The target is a bacterial GIY-YIG domain-containing protein, and the sequence used here may cover just one domain of it.

Target sequence: MKSWFVYLLKCSDNSLYCGVTKDIKSRLLKHNQGTASKYTRARLPVELAAVHENLSKSEAYKLEYWIKKMPADKKISTLENWKFS

The binder is a 93-residue minibinder, starting from: NNLKISEDIFKTVDGFRDALLEFANSVIQNGSRRQARTARRFKRELYRAETLRDIRRILRAIRRFAKRNKSDEGALEKLDFLQRRVDEQVRRQ

This is the structural model for those sequences.
Amino acid sequence: MKSWFVYLLKCSDNSLYCGVTKDIKSRLLKHNQGTASKYTRARLPVELAAVHENLSKSEAYKLEYWIKKMPADKKISTLENWKFS
Amino acid sequence: NNLKISEDIFKTVDGFRDALLEFANSVIQNGSRRQARTARRFKRELYRAETLRDIRRILRAIRRFAKRNKSDEGALEKLDFLQRRVDEQVRRQ
Repeated sequence: MKSWFVYLLKCSDNSLYCGVTKDIKSRLLKHNQGTASKYTRARLPVELAAVHENLSKSEAYKLEYWIKKMPADKKISTLENWKFS
Repeated sequence: NNLKISEDIFKTVDGFRDALLEFANSVIQNGSRRQARTARRFKRELYRAETLRDIRRILRAIRRFAKRNKSDEGALEKLDFLQRRVDEQVRRQ
């Protein structure tokens, strides 16, 4: 089942937060309400910078792992252009 | 980078260690002094882990810690995923 998203948020300090969810709209709302993550709560407001959709749970966590290891200036392009073989 | 990596990082001691170190580092950065002390102990155990059974034991402790300290939903869901994956890998040994 391919209902998972990996996303990047641009935070108020210009850092990028990477997360995984089944509901991007709900998760973004929770981030901006300060109830989703201690990291983003300290750096509000946040806005969606990039998303990769239609992933299995396993694919989403694997992609999140690799995105988190990328340099900040490569995270958005890597996320948007990612292809699973 | 358009990676076509077929390697499943959630099959090896190193892959699980890296993912769990990420959780521990987040606790050190964002948690209380007491939580950070516990997370540093987890890191030491993770660096000493040699087998998937070691990882499984440490991960069980990390999950209890995370539940007790009400870690966010995303972290708890990810730890649950990792637990299922390590259990599967241990069974294949």

The site is mostly helical. One stretch of the target, from K57 to K69, sets the aromatic residues Y61, Y65 and W66 among lysines and the acidic E64, with W82 on a nearby loop. Another part of the site runs from R27 to R43.

At the start, the binder's N-terminal loop lies against target Y61, K62, Y65, W66 and W82. Its helix 1 meets target Y65, K68 and K69, and its helix 4 reaches target K30 and the surface around Y61. Each step makes one or more changes to the best design so far, called the reference, and is compared with it. All structures and binding effects described here come from computation, not from measurement.

Step 1, K78L, is a predicted setback. Binder K78, on helix 4, rests against target Y61 and forms a salt bridge with E64, although it also sits near the like charge of target K68. Leucine keeps a hydrocarbon surface but cannot pair with an acid, and the variant has no reliably modelled binding mode. The lysine's charge probably gives more than it costs, and K78 stays.

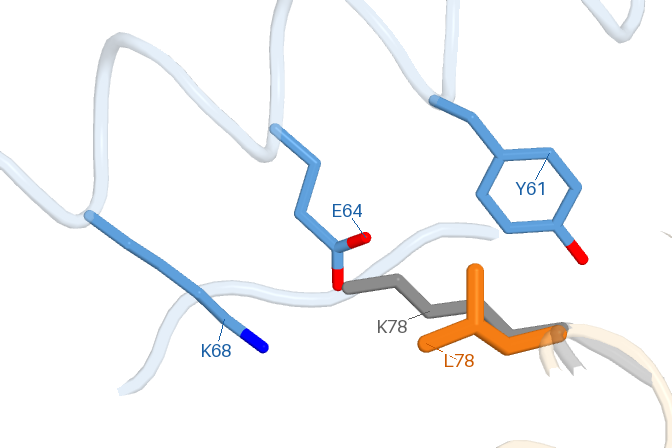
K78L laid onto the earlier design's pose, with the old side chain gray, the new one orange and target Y61, E64 and K68 blue. Dashes in these pictures mark polar contacts in a single prediction; only those that persist from model to model count as bonds in the text.

With N2D+K78T in step 2, predicted binding deteriorates versus the reference. Binder N2 touches target K83, and aspartate might suit that neighbor, but threonine at 78 is short and uncharged, a poor partner for target E64. The complex cannot be placed with confidence. Step 1 makes the loss of K78 the likelier cause, though the changes are not separated. Neither is kept.

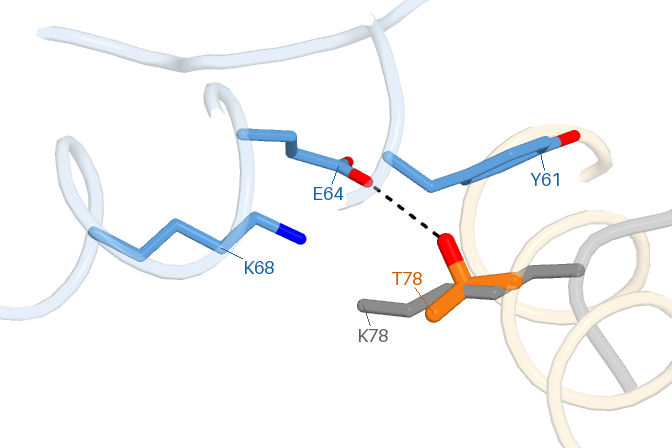
K78T on the binder, with target Y61, E64 and K68.

Predicted affinity following D72P, step 3, turns out lower. Binder D72 lies in the loop just before helix 4 and only grazes target A36 and S37. Such light contacts do not explain the result, and the variant's placement is uncertain. Proline restricts the backbone and removes its amide hydrogen, which may disturb the turn into the helix. The starting design remains the reference.

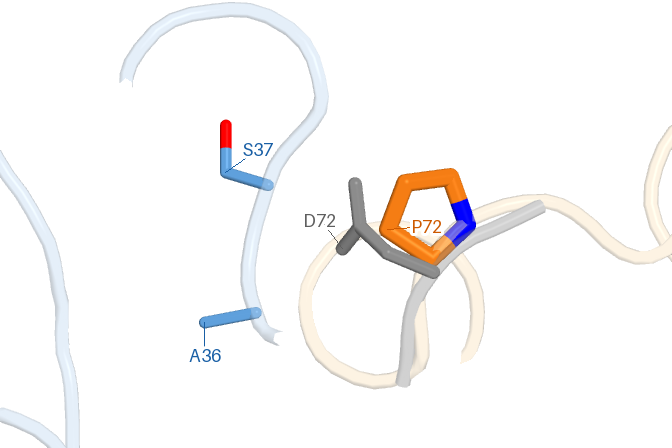
D72P laid onto the earlier design's pose, beside target A36 and S37.

Step 4, N30Y+R84E, amounts to a large predicted improvement. On binder helix 1, N30 hardly reaches target K38, whereas the tyrosine ring lies against both K38 and Y39. On helix 4, R84 faces the like charge of target K57, and glutamate turns that repulsion into a salt bridge. Elsewhere, binder D72 gains a salt bridge to target K38 and a hydrogen bond to its backbone, and binder E77 pairs with target R27. Both changes make chemical sense, so neither can claim the gain alone. This variant becomes the reference.

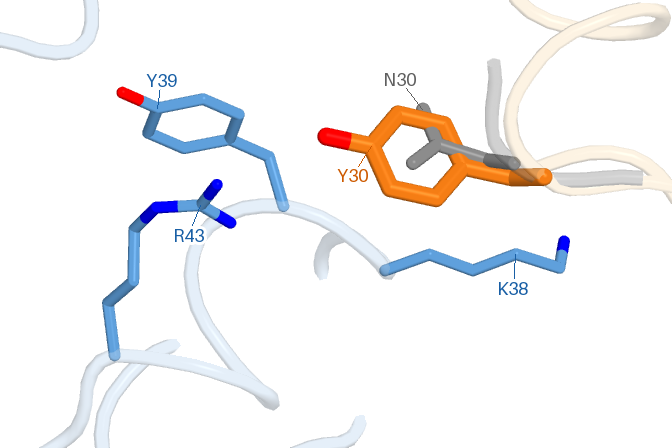
N30Y on the binder, with target K38, Y39 and R43.

Under D72N+F81Y in step 5, modelled binding weakens against the new reference. Asparagine at 72 keeps contact with target A36 but lets go of S37 and K38. Tyrosine at 81, on helix 4, covers target K57, S58 and Y61 just as phenylalanine does, while binder R85 loses a hydrogen bond to target S58. Either change could be responsible, and both are dropped.

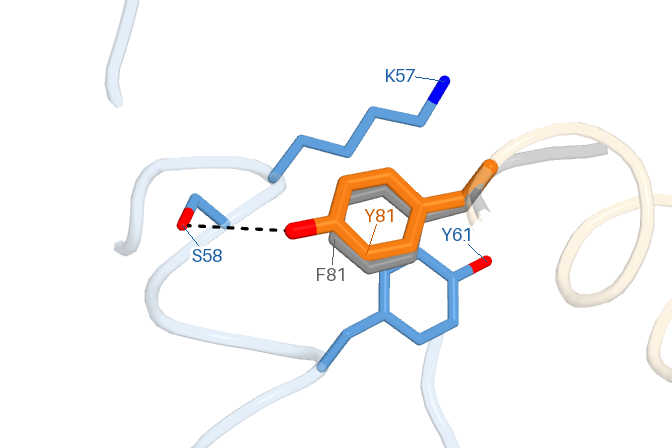
F81Y on the binder, with target K57, S58 and Y61.

Computed affinity after L3F+D72P, step 6, comes out far lower. Binder position 3, in the N-terminal loop, meets target W82 with either side chain. Proline at 72 gives up the links to target S37 and K38 and only brushes A36. Since D72P alone is unfavorable in step 3, it is the main suspect, although L3F may contribute. The reference stands.

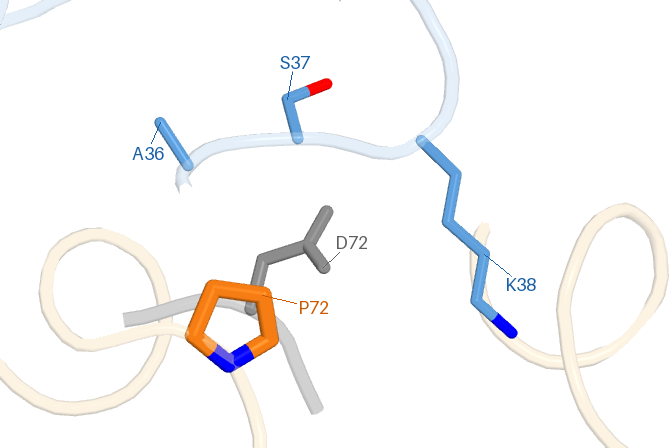
D72P on the binder, with target A36, S37 and K38.

The prediction for step 7, E22Q+E73H+K78N, is a large setback. Each change removes a charge from a salt bridge: binder E22 on helix 1 pairs with target K68, E73 on helix 4 with target R27 and K30, and K78 with target E64. Binder Q22 lies against target Y65 instead, H73 makes only faint contact, and N78 still meets target Y61 but offers E64 just a hydrogen bond. The bridges from binder D72 and E84 also disappear. Charge pairing seems to matter collectively, and none of these changes is kept.

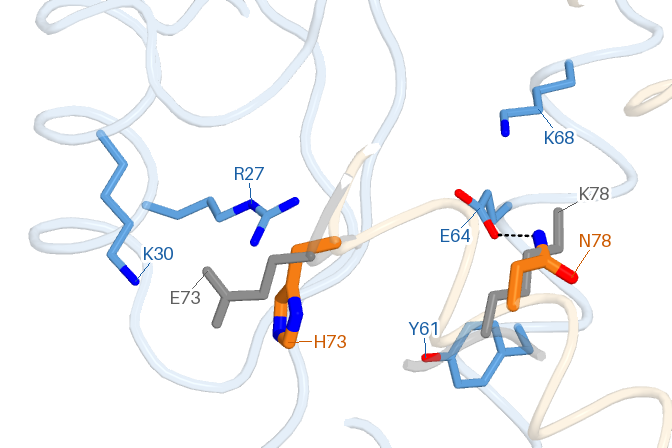
K78N and E73H on the binder, with target R27, K30, Y61, E64 and K68.

With E7A in step 8, predicted binding holds steady versus the reference. Binder E7, in the N-terminal loop, only skims target K62, W66 and F84, and alanine still skims K62. A side chain so lightly engaged apparently has little to lose when shortened. The reference keeps E7.

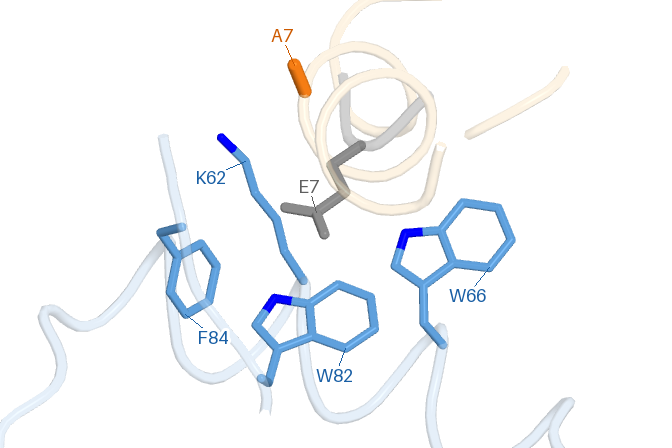
E7A on the binder, with target K62, W66, W82 and F84.

Expected affinity following I9P+F10Y+G74D, step 9, turns out higher. In the binder loop, I9 contacts target Y65, while proline contacts both Y65 and W66. The ring at 10 moves from target Y61 and K62 to Y61 and Y65. Nearby, the backbone of binder E7 gains a hydrogen bond to target W66, and binder D8 settles against target K62. Proline may hold the loop in a shape that fits these aromatics. On helix 4, G74 scarcely meets target R27, whereas aspartate forms a salt bridge with it and hydrogen bonds to target Y17. The contributions are not separated here, and all three changes enter the reference.

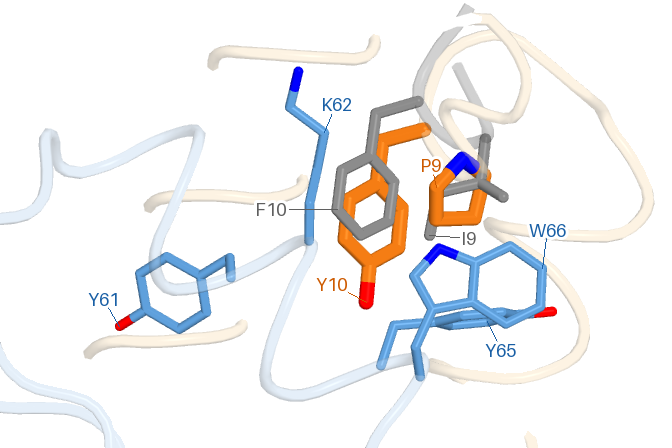
I9P and F10Y on the binder, with target Y61, K62, Y65 and W66.

Step 10, F81Y alone, is a neutral change in the prediction. Either ring lies across target K57, S58 and Y61. Elsewhere, binder I5 gains contact with target W82, while binder P9 and R85 lose theirs with target W66 and S58. The hydroxyl appears tolerated, which points toward D72N as the trouble in step 5, though the background differs. F81 stays.

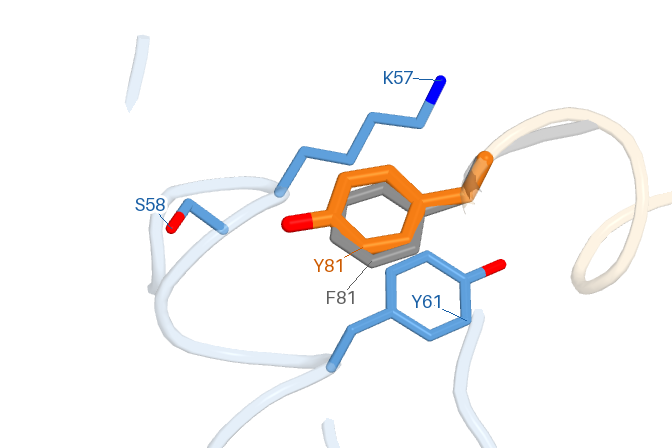
F81Y on the binder, beside target K57, S58 and Y61.

With E7L+D18N+E73D in step 11, modelled binding stays level with the reference. Leucine at 7 preserves the backbone hydrogen bond to target W66 and adds packing against it. On binder helix 1, asparagine at 18 loses the salt bridge to target K69 but keeps the hydrogen bond and packing with Y65. Aspartate at 73 still pairs with target K30. Most interactions survive, and small gains and losses may cancel. The reference is unchanged.

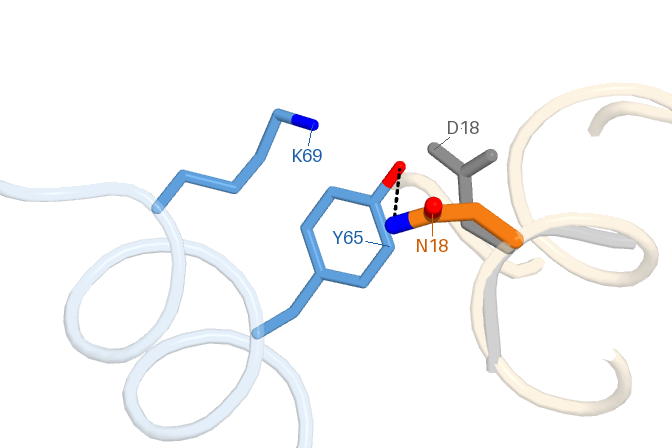
D18N on the binder, with target Y65 and K69.

Predicted affinity after D74G, step 12, comes out higher. Returning to glycine removes the salt bridge to target R27 and the hydrogen bond to Y17, leaving only a light touch on R27, so the contacts do not explain the gain. Perhaps aspartate crowds this spot, or pays more to shed its water than it recovers. This variant becomes the reference. It also shows that the benefit in step 9 belongs to I9P+F10Y as a pair: a favorable combination can carry an unfavorable member.

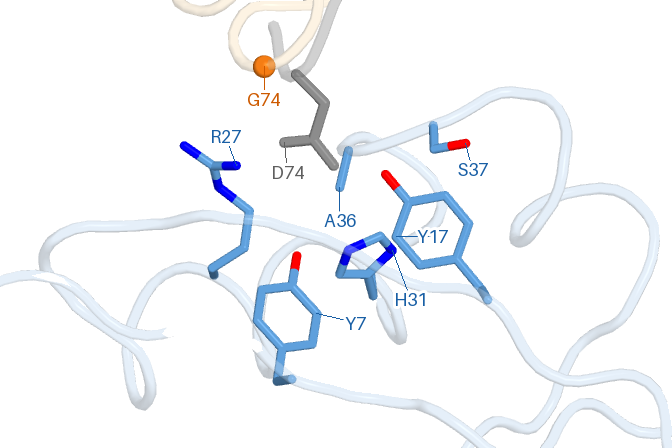
D74G on the binder, with target Y7, Y17, R27, H31, A36 and S37.

Step 13, I5P+Y10F+R85A, is computed to be neutral. Proline at loop position 5 rests on target W82 as isoleucine does. Phenylalanine at 10 retains target Y61 and Y65 and adds K62, suggesting that the ring matters more than its hydroxyl. Alanine at 85, on helix 4, drops the hydrogen bond to target S58 with no evident net cost. Nothing is carried forward.

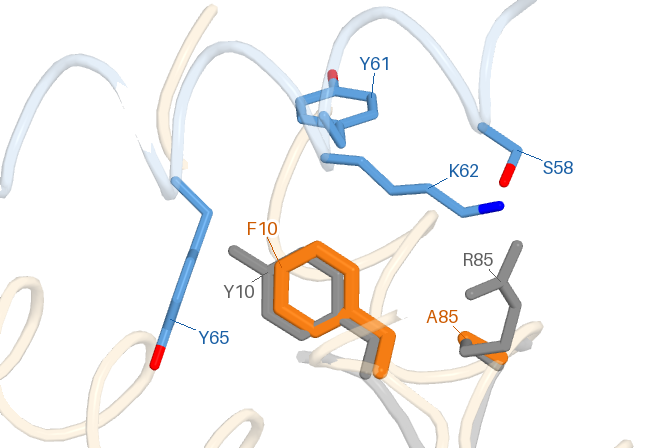
Y10F and R85A on the binder, with target S58, Y61, K62 and Y65.

Under D72S+E77D+R85A in step 14, predicted binding holds about even with the reference. Serine at 72 loses the contacts with target S37 and K38, the shorter acid at 77 on helix 4 no longer bridges to target R27, and alanine at 85 again leaves target S58. The contacts do not explain why this costs so little. It also cautions against blaming steps 5 and 6 simply on lost bonds to target K38. The shape of the binder loop may count for more. The reference stays.

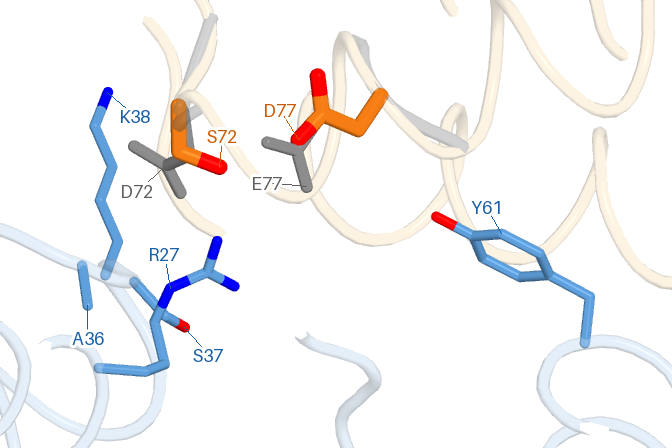
D72S and E77D on the binder, with target R27, A36, S37, K38 and Y61.

Modelled affinity following F81S, step 15, turns out far lower. The phenyl ring spans target K57, S58 and Y61, whereas serine reaches only Y61, and the salt bridge from binder D72 to target K38 is lost too. With tyrosine tolerated here and serine not, this position appears to need a large packing surface. F81 is retained.

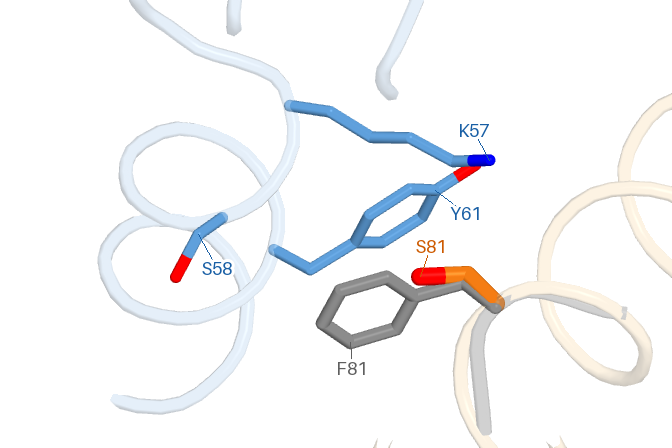
F81S on the binder, with target K57, S58 and Y61.

Step 16, G15I, is a large predicted setback. Binder G15, on helix 1, sits just within reach of target Y65. Isoleucine packs against that ring, but binder D18 loses its hydrogen bond and packing there, and binder P9 parts from target W66. Glycine probably leaves room for the target tyrosine, so filling the space displaces better interactions. G15 stays.

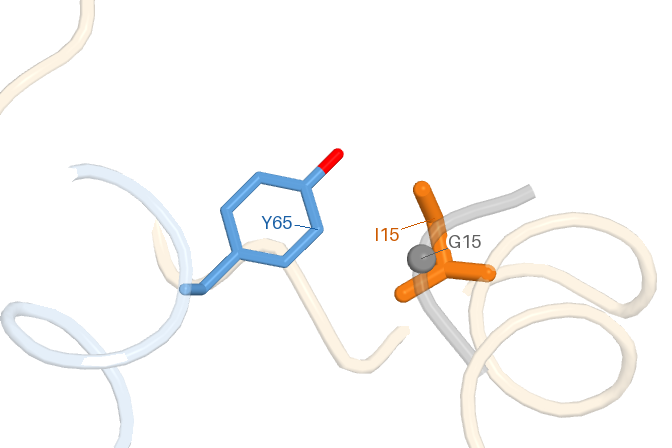
G15I on the binder, with target Y65.

With Q29F+K78Y+F81I in step 17, predicted binding deteriorates sharply versus the reference. Binder Q29, on helix 1, only grazes target R43, but K78 and F81 both lie against target Y61, and K78 also pairs with target E64. No dependable arrangement emerges for the variant, so its contacts are unknown. Losing the charge at 78 and the ring at 81 fits earlier setbacks, though the blame cannot be divided. All three changes are dropped.

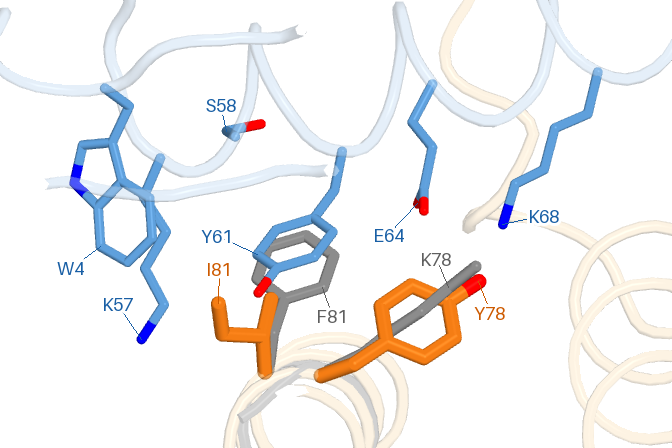
K78Y and F81I laid onto the earlier design's pose, with target W4, K57, S58, Y61, E64 and K68.

Computed affinity after P9L+Y10W+E73K, step 18, comes out far lower. In the reference, binder P9 and Y10 cover target Y61, Y65 and W66, and binder E73 pairs with target K30. This variant cannot be positioned reliably either. Leucine may loosen the loop, tryptophan may be too bulky, and lysine would bring a positive charge toward target K30, but none of these effects is isolated. The reference stands.

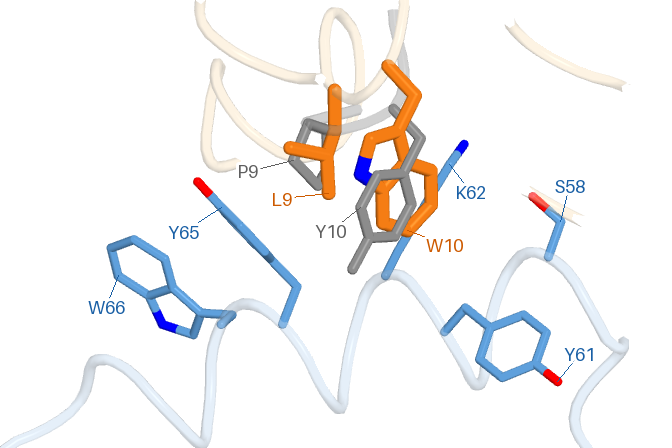
Y10W and P9L on the binder, with target S58, Y61, K62, Y65 and W66.

The prediction for step 19, E7Y+G15M+Q29D, is a large setback. Tyrosine at 7 still lies against target W66, but the backbone hydrogen bond is gone, and aspartate at 29 loses the faint contact with target R43. Methionine at 15 presses on target Y65, while binder D18 and P9 lose their packing on target Y65 and W66. The resemblance to G15I suggests crowding at 15 as the main cause. The variant is set aside.

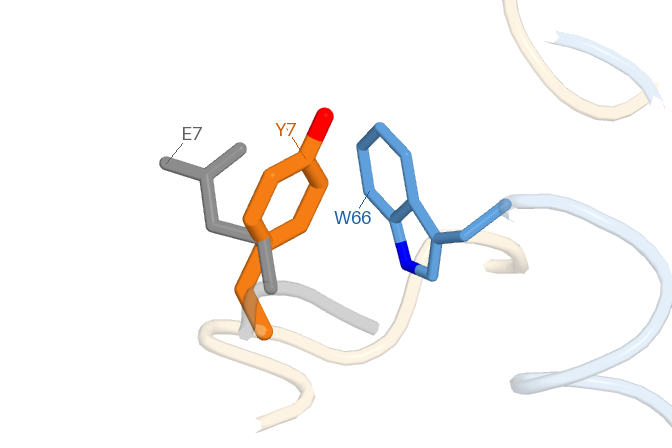
E7Y on the binder, with target W66.

The best design overall is the reference from step 12. It carries I9P+F10Y+N30Y+R84E relative to the start, is predicted to bind far better, and has a confidently modelled interface.

Final sequence: NNLKISEDPYKTVDGFRDALLEFANSVIQYGSRRQARTARRFKRELYRAETLRDIRRILRAIRRFAKRNKSDEGALEKLDFLQERVDEQVRRQ

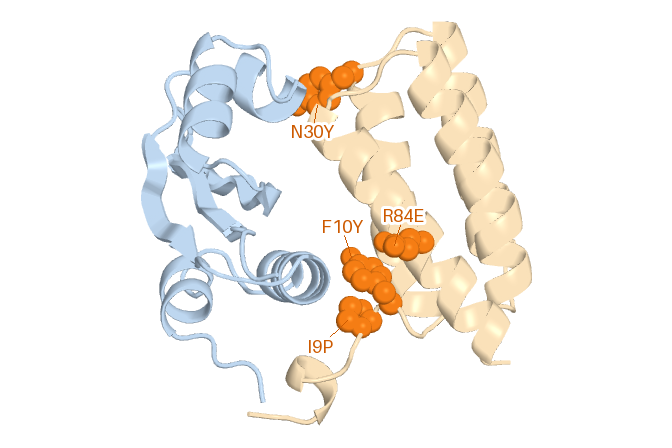
The whole final complex, with the target pale blue, the binder pale orange and the side chains that differ from the start as orange spheres.

The predictions favor a binder that fits closely around the target's exposed aromatic residues. Binder position 81 needs a large side chain, phenylalanine or tyrosine, over target K57, S58 and Y61. Proline at 9 with tyrosine or phenylalanine at 10 suits target Y61, Y65 and W66. Glycine at 15 appears to leave space for target Y65, which aspartate or asparagine at 18 can hydrogen bond. Tyrosine at 30 covers target K38 and Y39 and, in the final model, hydrogen bonds to R43. It is favored together with glutamate at 84, although the salt bridge from that acid to target K57 does not persist in the final model.

Around this core, the predictions favor complementary charges: binder acids at 22 and 73 facing target K68 and K30, and lysine at 78 lying along target Y61 to reach E64. Binder positions 5, 7, 77 and 85 accept at least some substitutions. The things to avoid are bulk at 15, a small polar residue at 81, proline at 72, aspartate in place of glycine at 74, and loss of the lysine at 78, whether alone or together with the acids at 22 and 73.